# Fitting a nanobody to a DUF4258 domain-containing protein

This site on a DUF4258 domain-containing protein poses a mixed chemical problem. Its strands expose greasy side chains that favor burial, while its helices carry arginines that need water or polar partners. A binder has to accommodate both.

Target sequence: MNIRLSNHALHRANDRGIRREDIELTIREAEEIIEVKFGRKAAFRQFGDKFLVVIFEEQKDEIVVVTELKVDKERLKRYGFSRI

Starting nanobody: EVQVVESGGGLVQPGGSLRLSCAASGFSFSSGDIAIGWYRQAPGNQHERVAIISKDGDTEYPDSVKGRFTISRDNAKNTGYLQMNSLKSEDTAVYYCATGDEISFYTGIVYWGQGTQVTVSS

This is the structural model for those sequences.
């Protein structure tokens, strides 16, 4: 399945130094995926001592990344994931 | 203590305009990765997002309000705004301002104000 970054997600990735391949890996090999508001999903994956959280939308032939943020474990605990 | 206070609601005729304000205290919009959102809730409905503005000024609107509502922020005044034009009876709701990081707006874990009533009626 094709993964595409929205213009906003691409800008935030560049601004925050988050590699595209890490965003894609977070979706493809997420530790957990949950449903969130507005018809979207949130995925997270650990990278060293930090966690990448990705908000995405599933469309017919692609996944569109809405935004992403790298956070520590304490902040991750506040997003409603259960496998932390 | 973090506080978020909405104002600017009221009674307006269909086709009219209102400008809502969201004053925050206990933290600065300039610190960290803070986004501002406006949500609304009519009786018997779940909260509906009507606008989000990122730290960098990027905005997002659902189709129901796109072209009619404009979100903005003034970080120096620690205040967000929602300009609502071409109001319809369907826009009648309590409007809430919310703040948090960009993930929080999707997971729903944000700081909320108490809301301001907007009524669109003849």
């Amino acid at each position: 399945m094709n993964i595409r970054l929205s213009n906003h997600a691409l800008h935030r990735a560049n601004d925050r130094g988050i590699r595209r391949e890490d965003i894609e890996l977070t979706i493809r090999e997420a530790e957990e995926i949950i449903e969130v508001k507005f018809g979207r999903k949130a995925a997270f994956r650990q990278f060293g001592d930090k966690f990448l959280v990705v908000i995405f939308e599933e469309q017919k032939d692609e996944i569109v990344v809405v935004t992403e943020l790298k956070v520590d474990k304490e902040r991750l605990k506040r997003y409603g994931f259960s496998r932390i | 203590e973090v506080q978020v206070v909405e104002s600017g609601g009221g009674l307006v005729q269909p086709g009219g305009s209102l400008r809502l304000s969201c004053a925050a205290s206990g933290f600065s919009f300039s610190s960290g990765d803070i986004a501002i959102g406006w949500y609304r809730q009519a009786p018997g409905n779940q909260h509906e997002r009507v606008a989000i503005i990122s730290k960098d000024g990027d905005t997002e609107y659902p189709d129901s309000v796109k072209g009619r509502f404009t979100i903005s922020r003034d970080n120096a005044k620690n205040t967000g705004y929602l300009q609502m034009n071409s109001l319809k009876s369907e826009d009648t709701a309590v409007y809430y301002c919310a703040t948090g990081d960009e993930i929080s707006f999707y997971t729903g874990i944000v700081y909320w104000g108490q809301g301001t009533q907007v009524t669109v009626s003849s």

Numbering is sequential along each chain, with no antibody scheme applied. All structures are computed, and each outcome comes from comparing modelled interfaces, with nothing measured.

At the start, the binder's CDR3 loop makes most of the contacts, with help from CDR1, CDR2 and the framework. Each trial mutates the running best and is compared with it.

## 1. What do Lys55 to Phe and Ile103 to Tyr do?

Prediction: The nanobody binds more tightly in the model, and both mutations are kept. In CDR3, Tyr103 retains isoleucine's contacts with target Val53, Ile55, Leu69 and Tyr79, reaches Ala42, and hydrogen-bonds to the Tyr79 backbone. Position 55 in CDR2 has no lasting contact either way.

Tyrosine, a greasy ring with a polar tip, is the likelier contributor, but it is not tested alone. The pose also shifts, costing binder Asp33 and Asp56 their salt bridges.

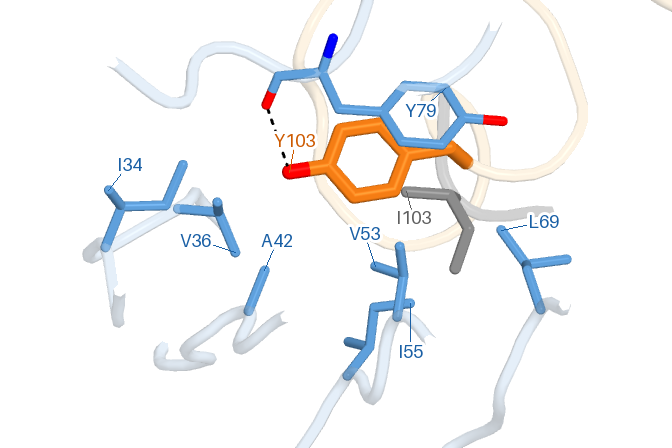
Ile103 to Tyr, with the old side chain gray, the new one orange, and target residues including Ala42, Val53, Ile55 and Tyr79 blue. Here and below, any dashes link polar atoms that lie close in one sampled model; the description keeps to bonds found in a majority of the models.

## 2. What about Glu102 to Lys with Tyr106 to Asp?

Prediction: Binding is far less likely, by the model. In CDR3, Glu102 forms salt bridges with target Arg12 and Arg16, while Tyr106 rests against target His8, Val66 and Thr67. The variant cannot be placed reliably. Lysine probably repels the arginines, and aspartate gives up the ring's packing, so either could be responsible.

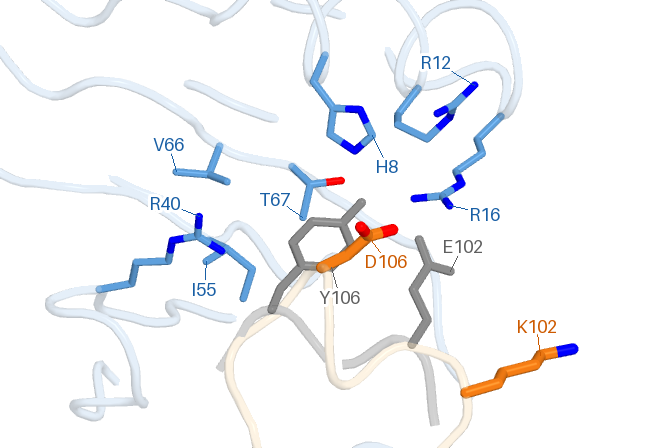
Glu102 to Lys and Tyr106 to Asp near target His8, Arg12, Arg16 and Val66.

## 3. How do Ser31 to Glu and Asp58 to Ser fare?

Prediction: Computed affinity increases, and the pair joins the running best. Ser31 in CDR1 touches target Glu74 and Arg75 and hydrogen-bonds to Arg78. Glutamate trades these for a salt bridge with Arg78, plausibly a better match for that positive helix. Position 58 in CDR2 has no stable contact before or after, though its share cannot be separated.

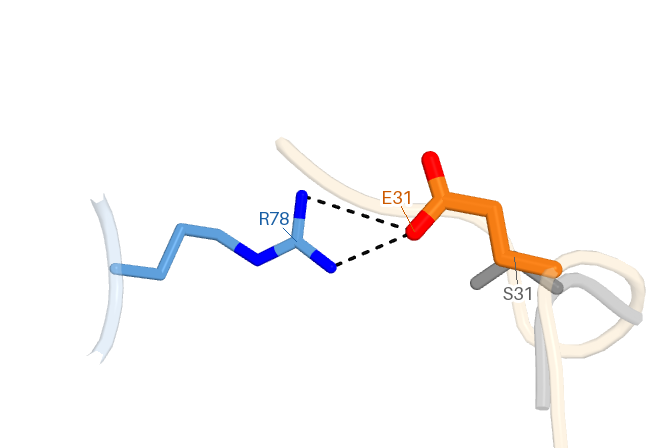
Ser31 to Glu beside target Arg78, with the old binder laid onto the new pose.

## 4. What happens with Glu102 to Tyr?

Prediction: The model makes binding much less likely. Glu102 now hydrogen-bonds to target His8 and Thr67 as well as pairing with Arg12 and Arg16. With tyrosine, no dependable pose emerges. A bulky, neutral ring presumably cannot replace a carboxylate in this polar cluster.

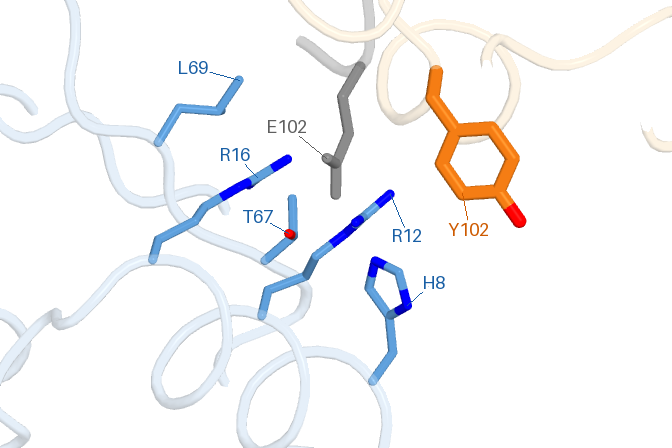
Glu102 to Tyr, overlaid on the earlier pose, among target His8, Arg12, Arg16 and Thr67.

## 5. What follows from Asp101 to Glu and Glu102 to Asp?

Prediction: This variant is far less likely to bind, by the model. Asp101 in CDR3 pairs with target Arg75 and hydrogen-bonds to Tyr79, next to the Glu102 network. Swapping the acids preserves charge but leaves the pose uncertain. That suggests reach matters at one or both positions, since glutamate is a carbon longer than aspartate.

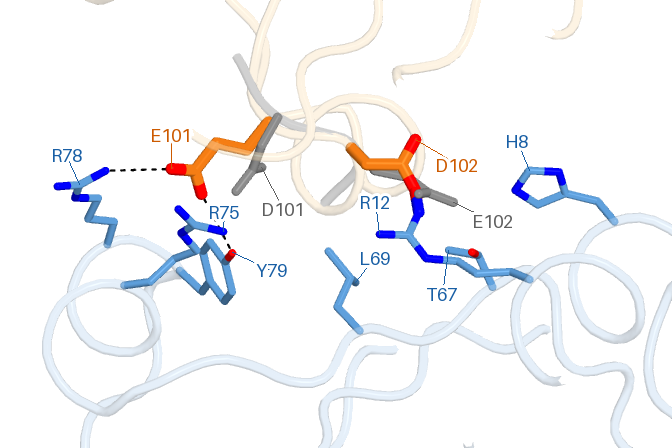
Asp101 to Glu and Glu102 to Asp with target His8, Arg12, Arg75 and Tyr79.

## 6. What do Tyr103 to Arg and Thr107 to Glu bring?

Prediction: The modelled chance of binding falls sharply. Tyr103 covers the hydrophobic patch, while Thr107 in CDR3 lies against target Val36 and Ile55 and bonds backbone to backbone with Lys37. The variant finds no convincing placement, perhaps because burying either new charge against greasy side chains is costly.

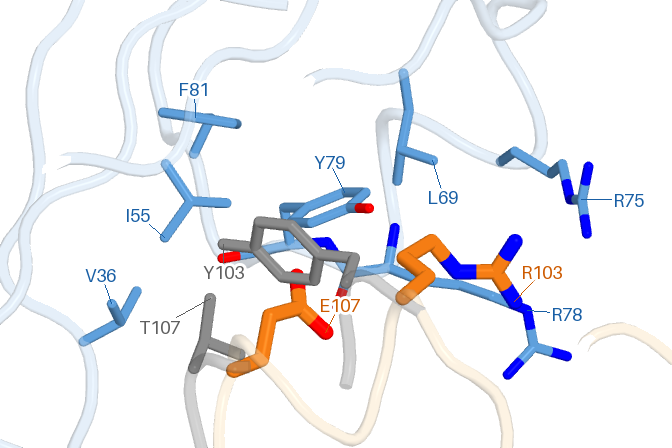
Tyr103 to Arg and Thr107 to Glu near target Val36, Ile55, Leu69 and Tyr79.

## 7. How about Asp101 to Ser with Tyr106 to Asn?

Prediction: By the model, binding becomes much less likely. Serine lacks the charge that pairs with target Arg75, and asparagine lacks the broad ring that covers target His8, Val66 and Thr67. Either loss could matter, and there is no trustworthy pose to inspect.

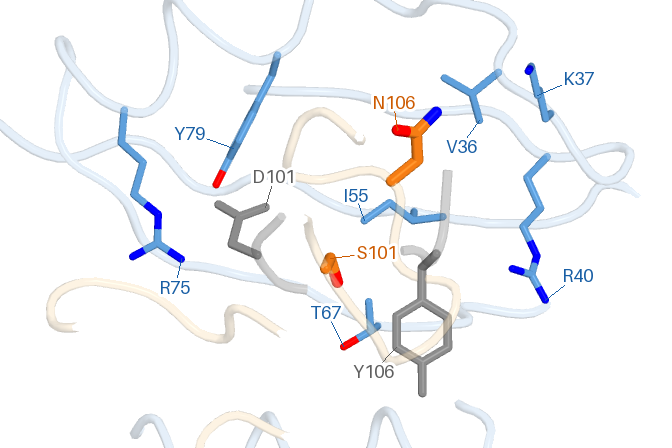
Asp101 to Ser and Tyr106 to Asn, overlaid on the earlier pose, with target Arg40, Thr67, Arg75 and Tyr79.

## 8. What does Ile109 to Tyr change?

Prediction: The design is expected to bind more tightly, and Tyr109 is carried forward. Isoleucine at this CDR3 position only grazes target Val36 and Tyr79. Tyrosine settles against target Val36 and Lys37, so its longer, flatter side chain seems to reach the strand more fully.

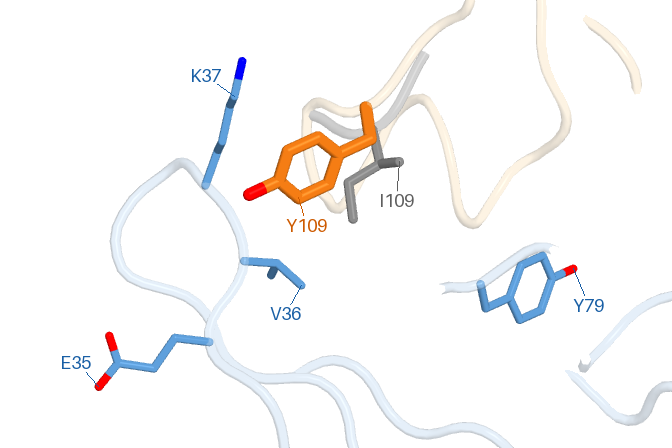
Ile109 to Tyr beside target Glu35, Val36, Lys37 and Tyr79.

## 9. What comes of Asp101 to Tyr and Tyr106 to Gly?

Prediction: The model finds this pair far less likely to bind. Tyr101 cannot form aspartate's salt bridge with target Arg75. Gly106 has no side chain to lay on target His8, Val66 and Thr67, and it may loosen the loop. No reliable pose is available to distinguish these explanations.

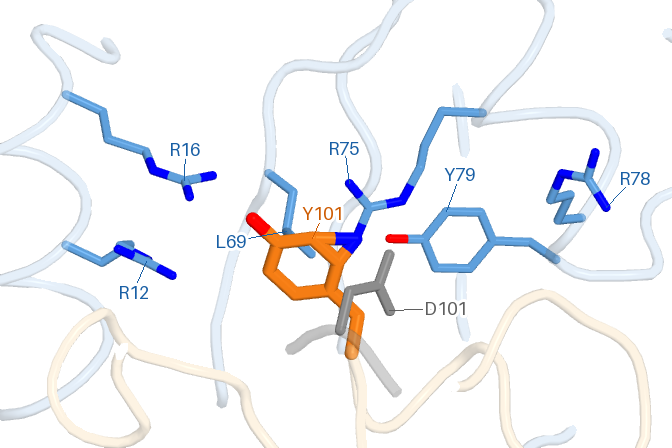
Asp101 to Tyr near target Arg75, Arg78 and Tyr79.

## 10. How do Phe27 to Tyr and Tyr109 to Thr fare?

Prediction: Computed affinity decreases steeply. Phe27 in CDR1 leans on target Arg78, and Tyr109 on target Val36 and Lys37, but neither replacement holds a contact. Binder Glu31 also loses its salt bridge. Lost packing at either position could explain the drop.

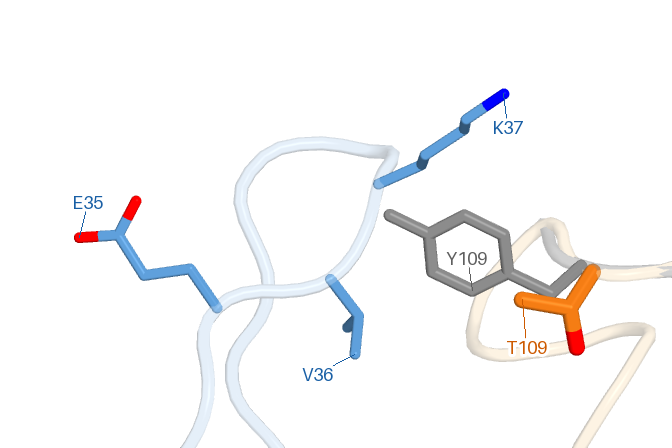
Tyr109 to Thr beside target Glu35, Val36 and Lys37.

## 11. What about Asp101 to Thr with Tyr109 to Trp?

Prediction: Much weaker binding is expected. Thr101 gives up aspartate's hold on target Arg75 and Tyr79, while Trp109 keeps target Lys37 but loses Val36. The salt bridges from binder Glu31 and Asp33 go too. New hydrogen bonds elsewhere apparently do not compensate, and tryptophan's own effect remains unknown.

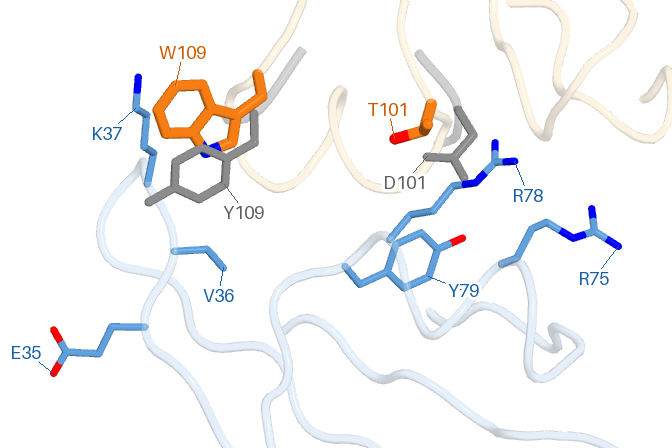
Asp101 to Thr and Tyr109 to Trp with target Val36, Lys37, Arg75 and Tyr79.

## 12. What does Tyr109 to Thr do alone?

Prediction: Modelled affinity falls a long way. The short threonine loses the ring's packing on target Val36 and Lys37, and binder Glu31 and Asp101 lose salt bridges to target Arg78 and Arg75, respectively. This mutation could account for trial 10 by itself, and the ring may help steady the wider interface.

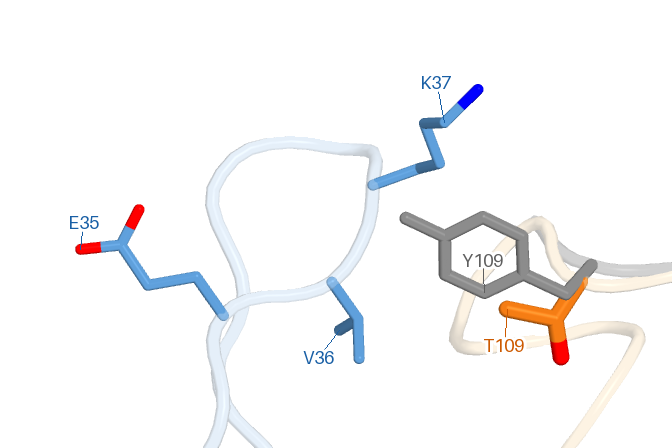
Tyr109 to Thr alone, with target Glu35, Val36 and Lys37.

## 13. What is the effect of Glu60 to Gln?

Prediction: Tighter binding is predicted, so Gln60 enters the running best. This CDR2 position has no persistent target contact with either residue. Elsewhere, binder Asp101 gains packing on target Arg75, while binder Glu31 loses a backbone hydrogen bond to it. The contacts do not explain the gain.

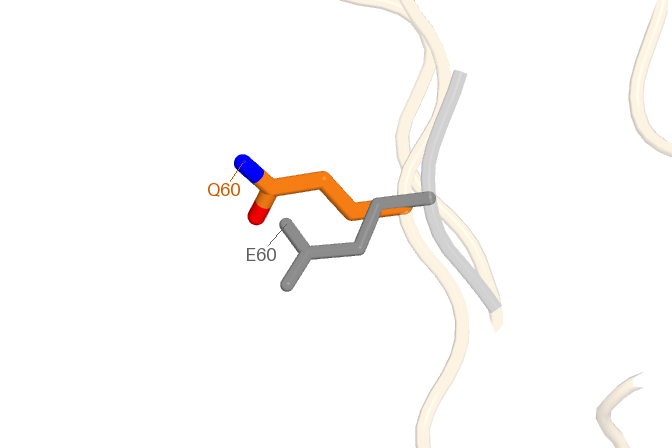
Glu60 to Gln, with no target residue close enough to draw.

## 14. How does Asp101 to Ile turn out?

Prediction: The nanobody binds far more weakly in the model. Asp101 now bridges target Arg75 and Arg78 and hydrogen-bonds to Tyr79. Isoleucine still touches Arg78 and Tyr79 but makes none of those polar bonds, and CDR1 loses salt bridges as well. Packing appears to be a poor substitute for the acid here.

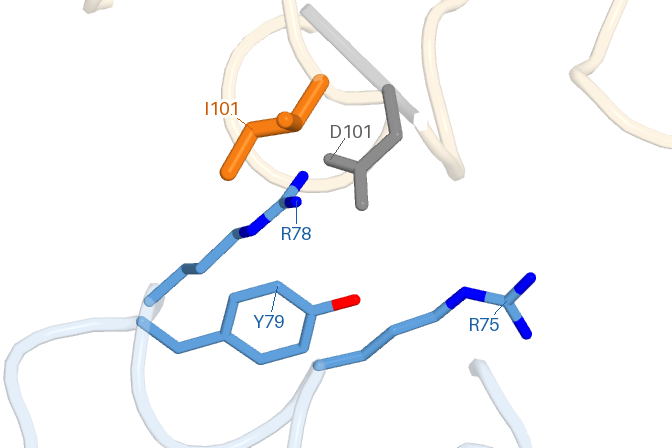
Asp101 to Ile among target Arg75, Arg78 and Tyr79.

## 15. What happens with Tyr103 to Asp?

Prediction: Binding is much less likely, according to the model. Tyr103 spans target Ala42, Val53, Ile55 and Tyr79, and the aspartate variant has no well-defined pose. Although acids suit the target's arginines, a small, charged group probably leaves this greasy patch poorly covered.

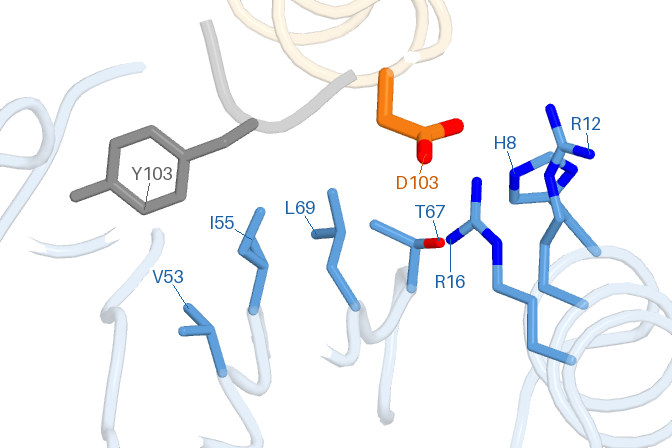
Tyr103 to Asp, overlaid on the earlier pose, near target Val53, Ile55, Thr67 and Leu69.

## 16. What do Ile36 to Val and Tyr103 to Ile do?

Prediction: Computed affinity decreases greatly. Binder position 36, in CDR1, has no regular contact either way. Ile103 touches target Val53, Ile55, Leu69 and Tyr79, but lacks tyrosine's contact with Ala42 and its bond to the Tyr79 backbone, and the pose shifts. This echoes trial 1 in favoring tyrosine, though an indirect effect of binder Val36 cannot be excluded.

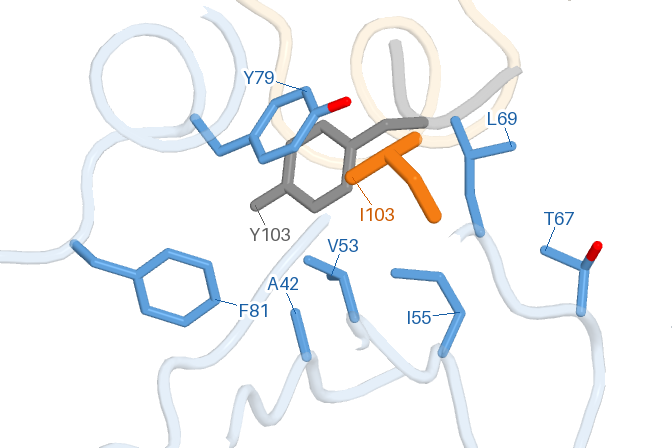
Tyr103 to Ile with target Ala42, Val53, Ile55, Leu69 and Tyr79.

## 17. How about Tyr109 to Val?

Prediction: The variant is expected to bind more weakly, though the drop is smaller than with threonine. Valine leaves target Val36 and Lys37 and merely brushes Arg78. Binder Glu102 also loses its hydrogen bonds to target His8 and Thr67. Like isoleucine and threonine, valine seems too short to do the ring's job.

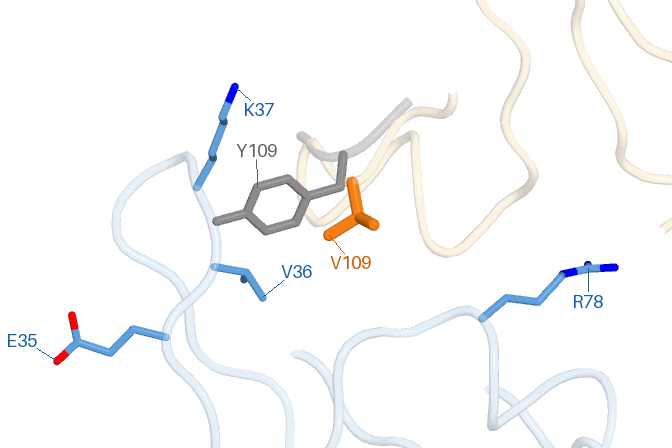
Tyr109 to Val near target Val36, Lys37 and Arg78.

## 18. What does Glu102 to Gln change?

Prediction: The design is far less likely to bind, by the model. Glutamine has nearly the same shape and can still hydrogen-bond, but it cannot form salt bridges with target Arg12 and Arg16. No credible pose results, which points to the negative charge itself as important.

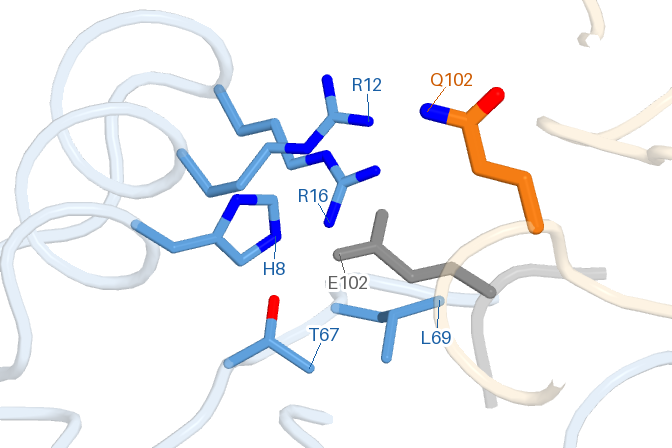
Glu102 to Gln, overlaid on the earlier pose, with target His8, Arg12, Arg16 and Thr67.

## 19. What follows from Gly26 to Glu and Gly108 to Gln?

Prediction: Modelled affinity drops sharply. Position 26 in CDR1 only skims target Arg78, before and after. Gly108 in CDR3 lightly touches target Lys37 and Phe38, whereas glutamine presses against Lys37. These contacts do not explain the loss. One or both loops may need a backbone shape that glycine adopts more easily.

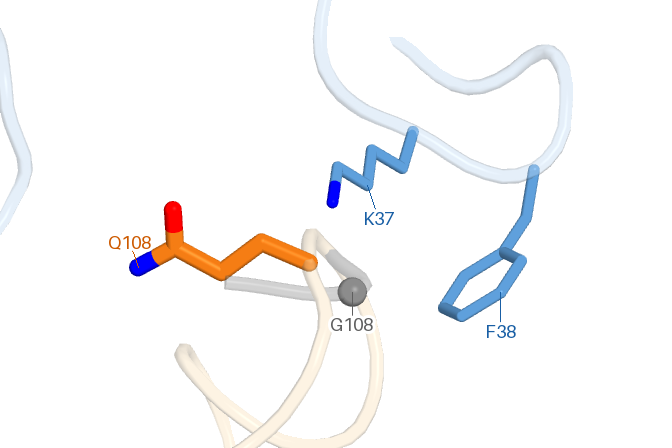
Gly108 to Gln beside target Lys37 and Phe38.

## What does this target want from a binder?

The best design overall comes from trial 13. It carries Ser31 to Glu, Lys55 to Phe, Asp58 to Ser, Glu60 to Gln, Ile103 to Tyr and Ile109 to Tyr. It is predicted to bind far more tightly than the start, with moderate confidence in the modelled interface.

Final sequence: EVQVVESGGGLVQPGGSLRLSCAASGFSFSEGDIAIGWYRQAPGNQHERVAIISFDGSTQYPDSVKGRFTISRDNAKNTGYLQMNSLKSEDTAVYYCATGDEYSFYTGYVYWGQGTQVTVSS

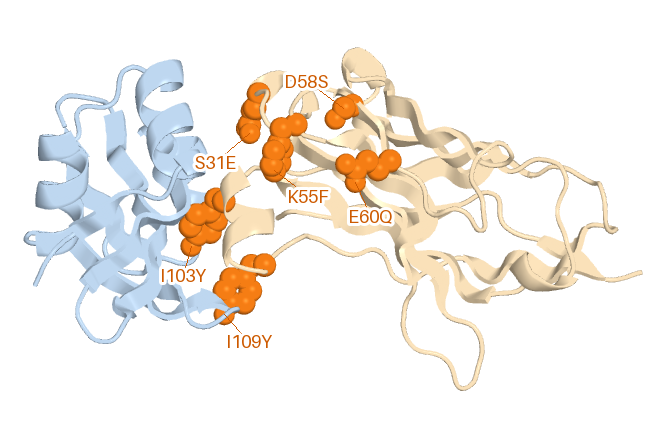
The final complex, with the target pale blue, the binder pale orange, and side chains that differ from the start as orange spheres.

The predictions favor precisely placed acids facing the target's helices. Binder Glu102 meets target Arg12 and Arg16, and binder Asp101 meets target Arg75 and Arg78. In CDR1, Glu31 and Asp33 add salt bridges, and Phe27 adds packing.

Toward the strands, the predictions favor tyrosines. Binder Tyr103 covers target Ala42, Val53 and Ile55, and binder Tyr109 lies on target Val36 and Lys37. The binder's Tyr106 and Thr107 also look worth keeping for their packing and backbone hydrogen bonds, although neither is mutated alone.

The model argues against neutralizing or swapping the acids at binder positions 101 and 102, putting charge at 103, or using short, branched side chains at 109. It also disfavors replacing binder Gly26 and Gly108 together, even though they scarcely meet the target.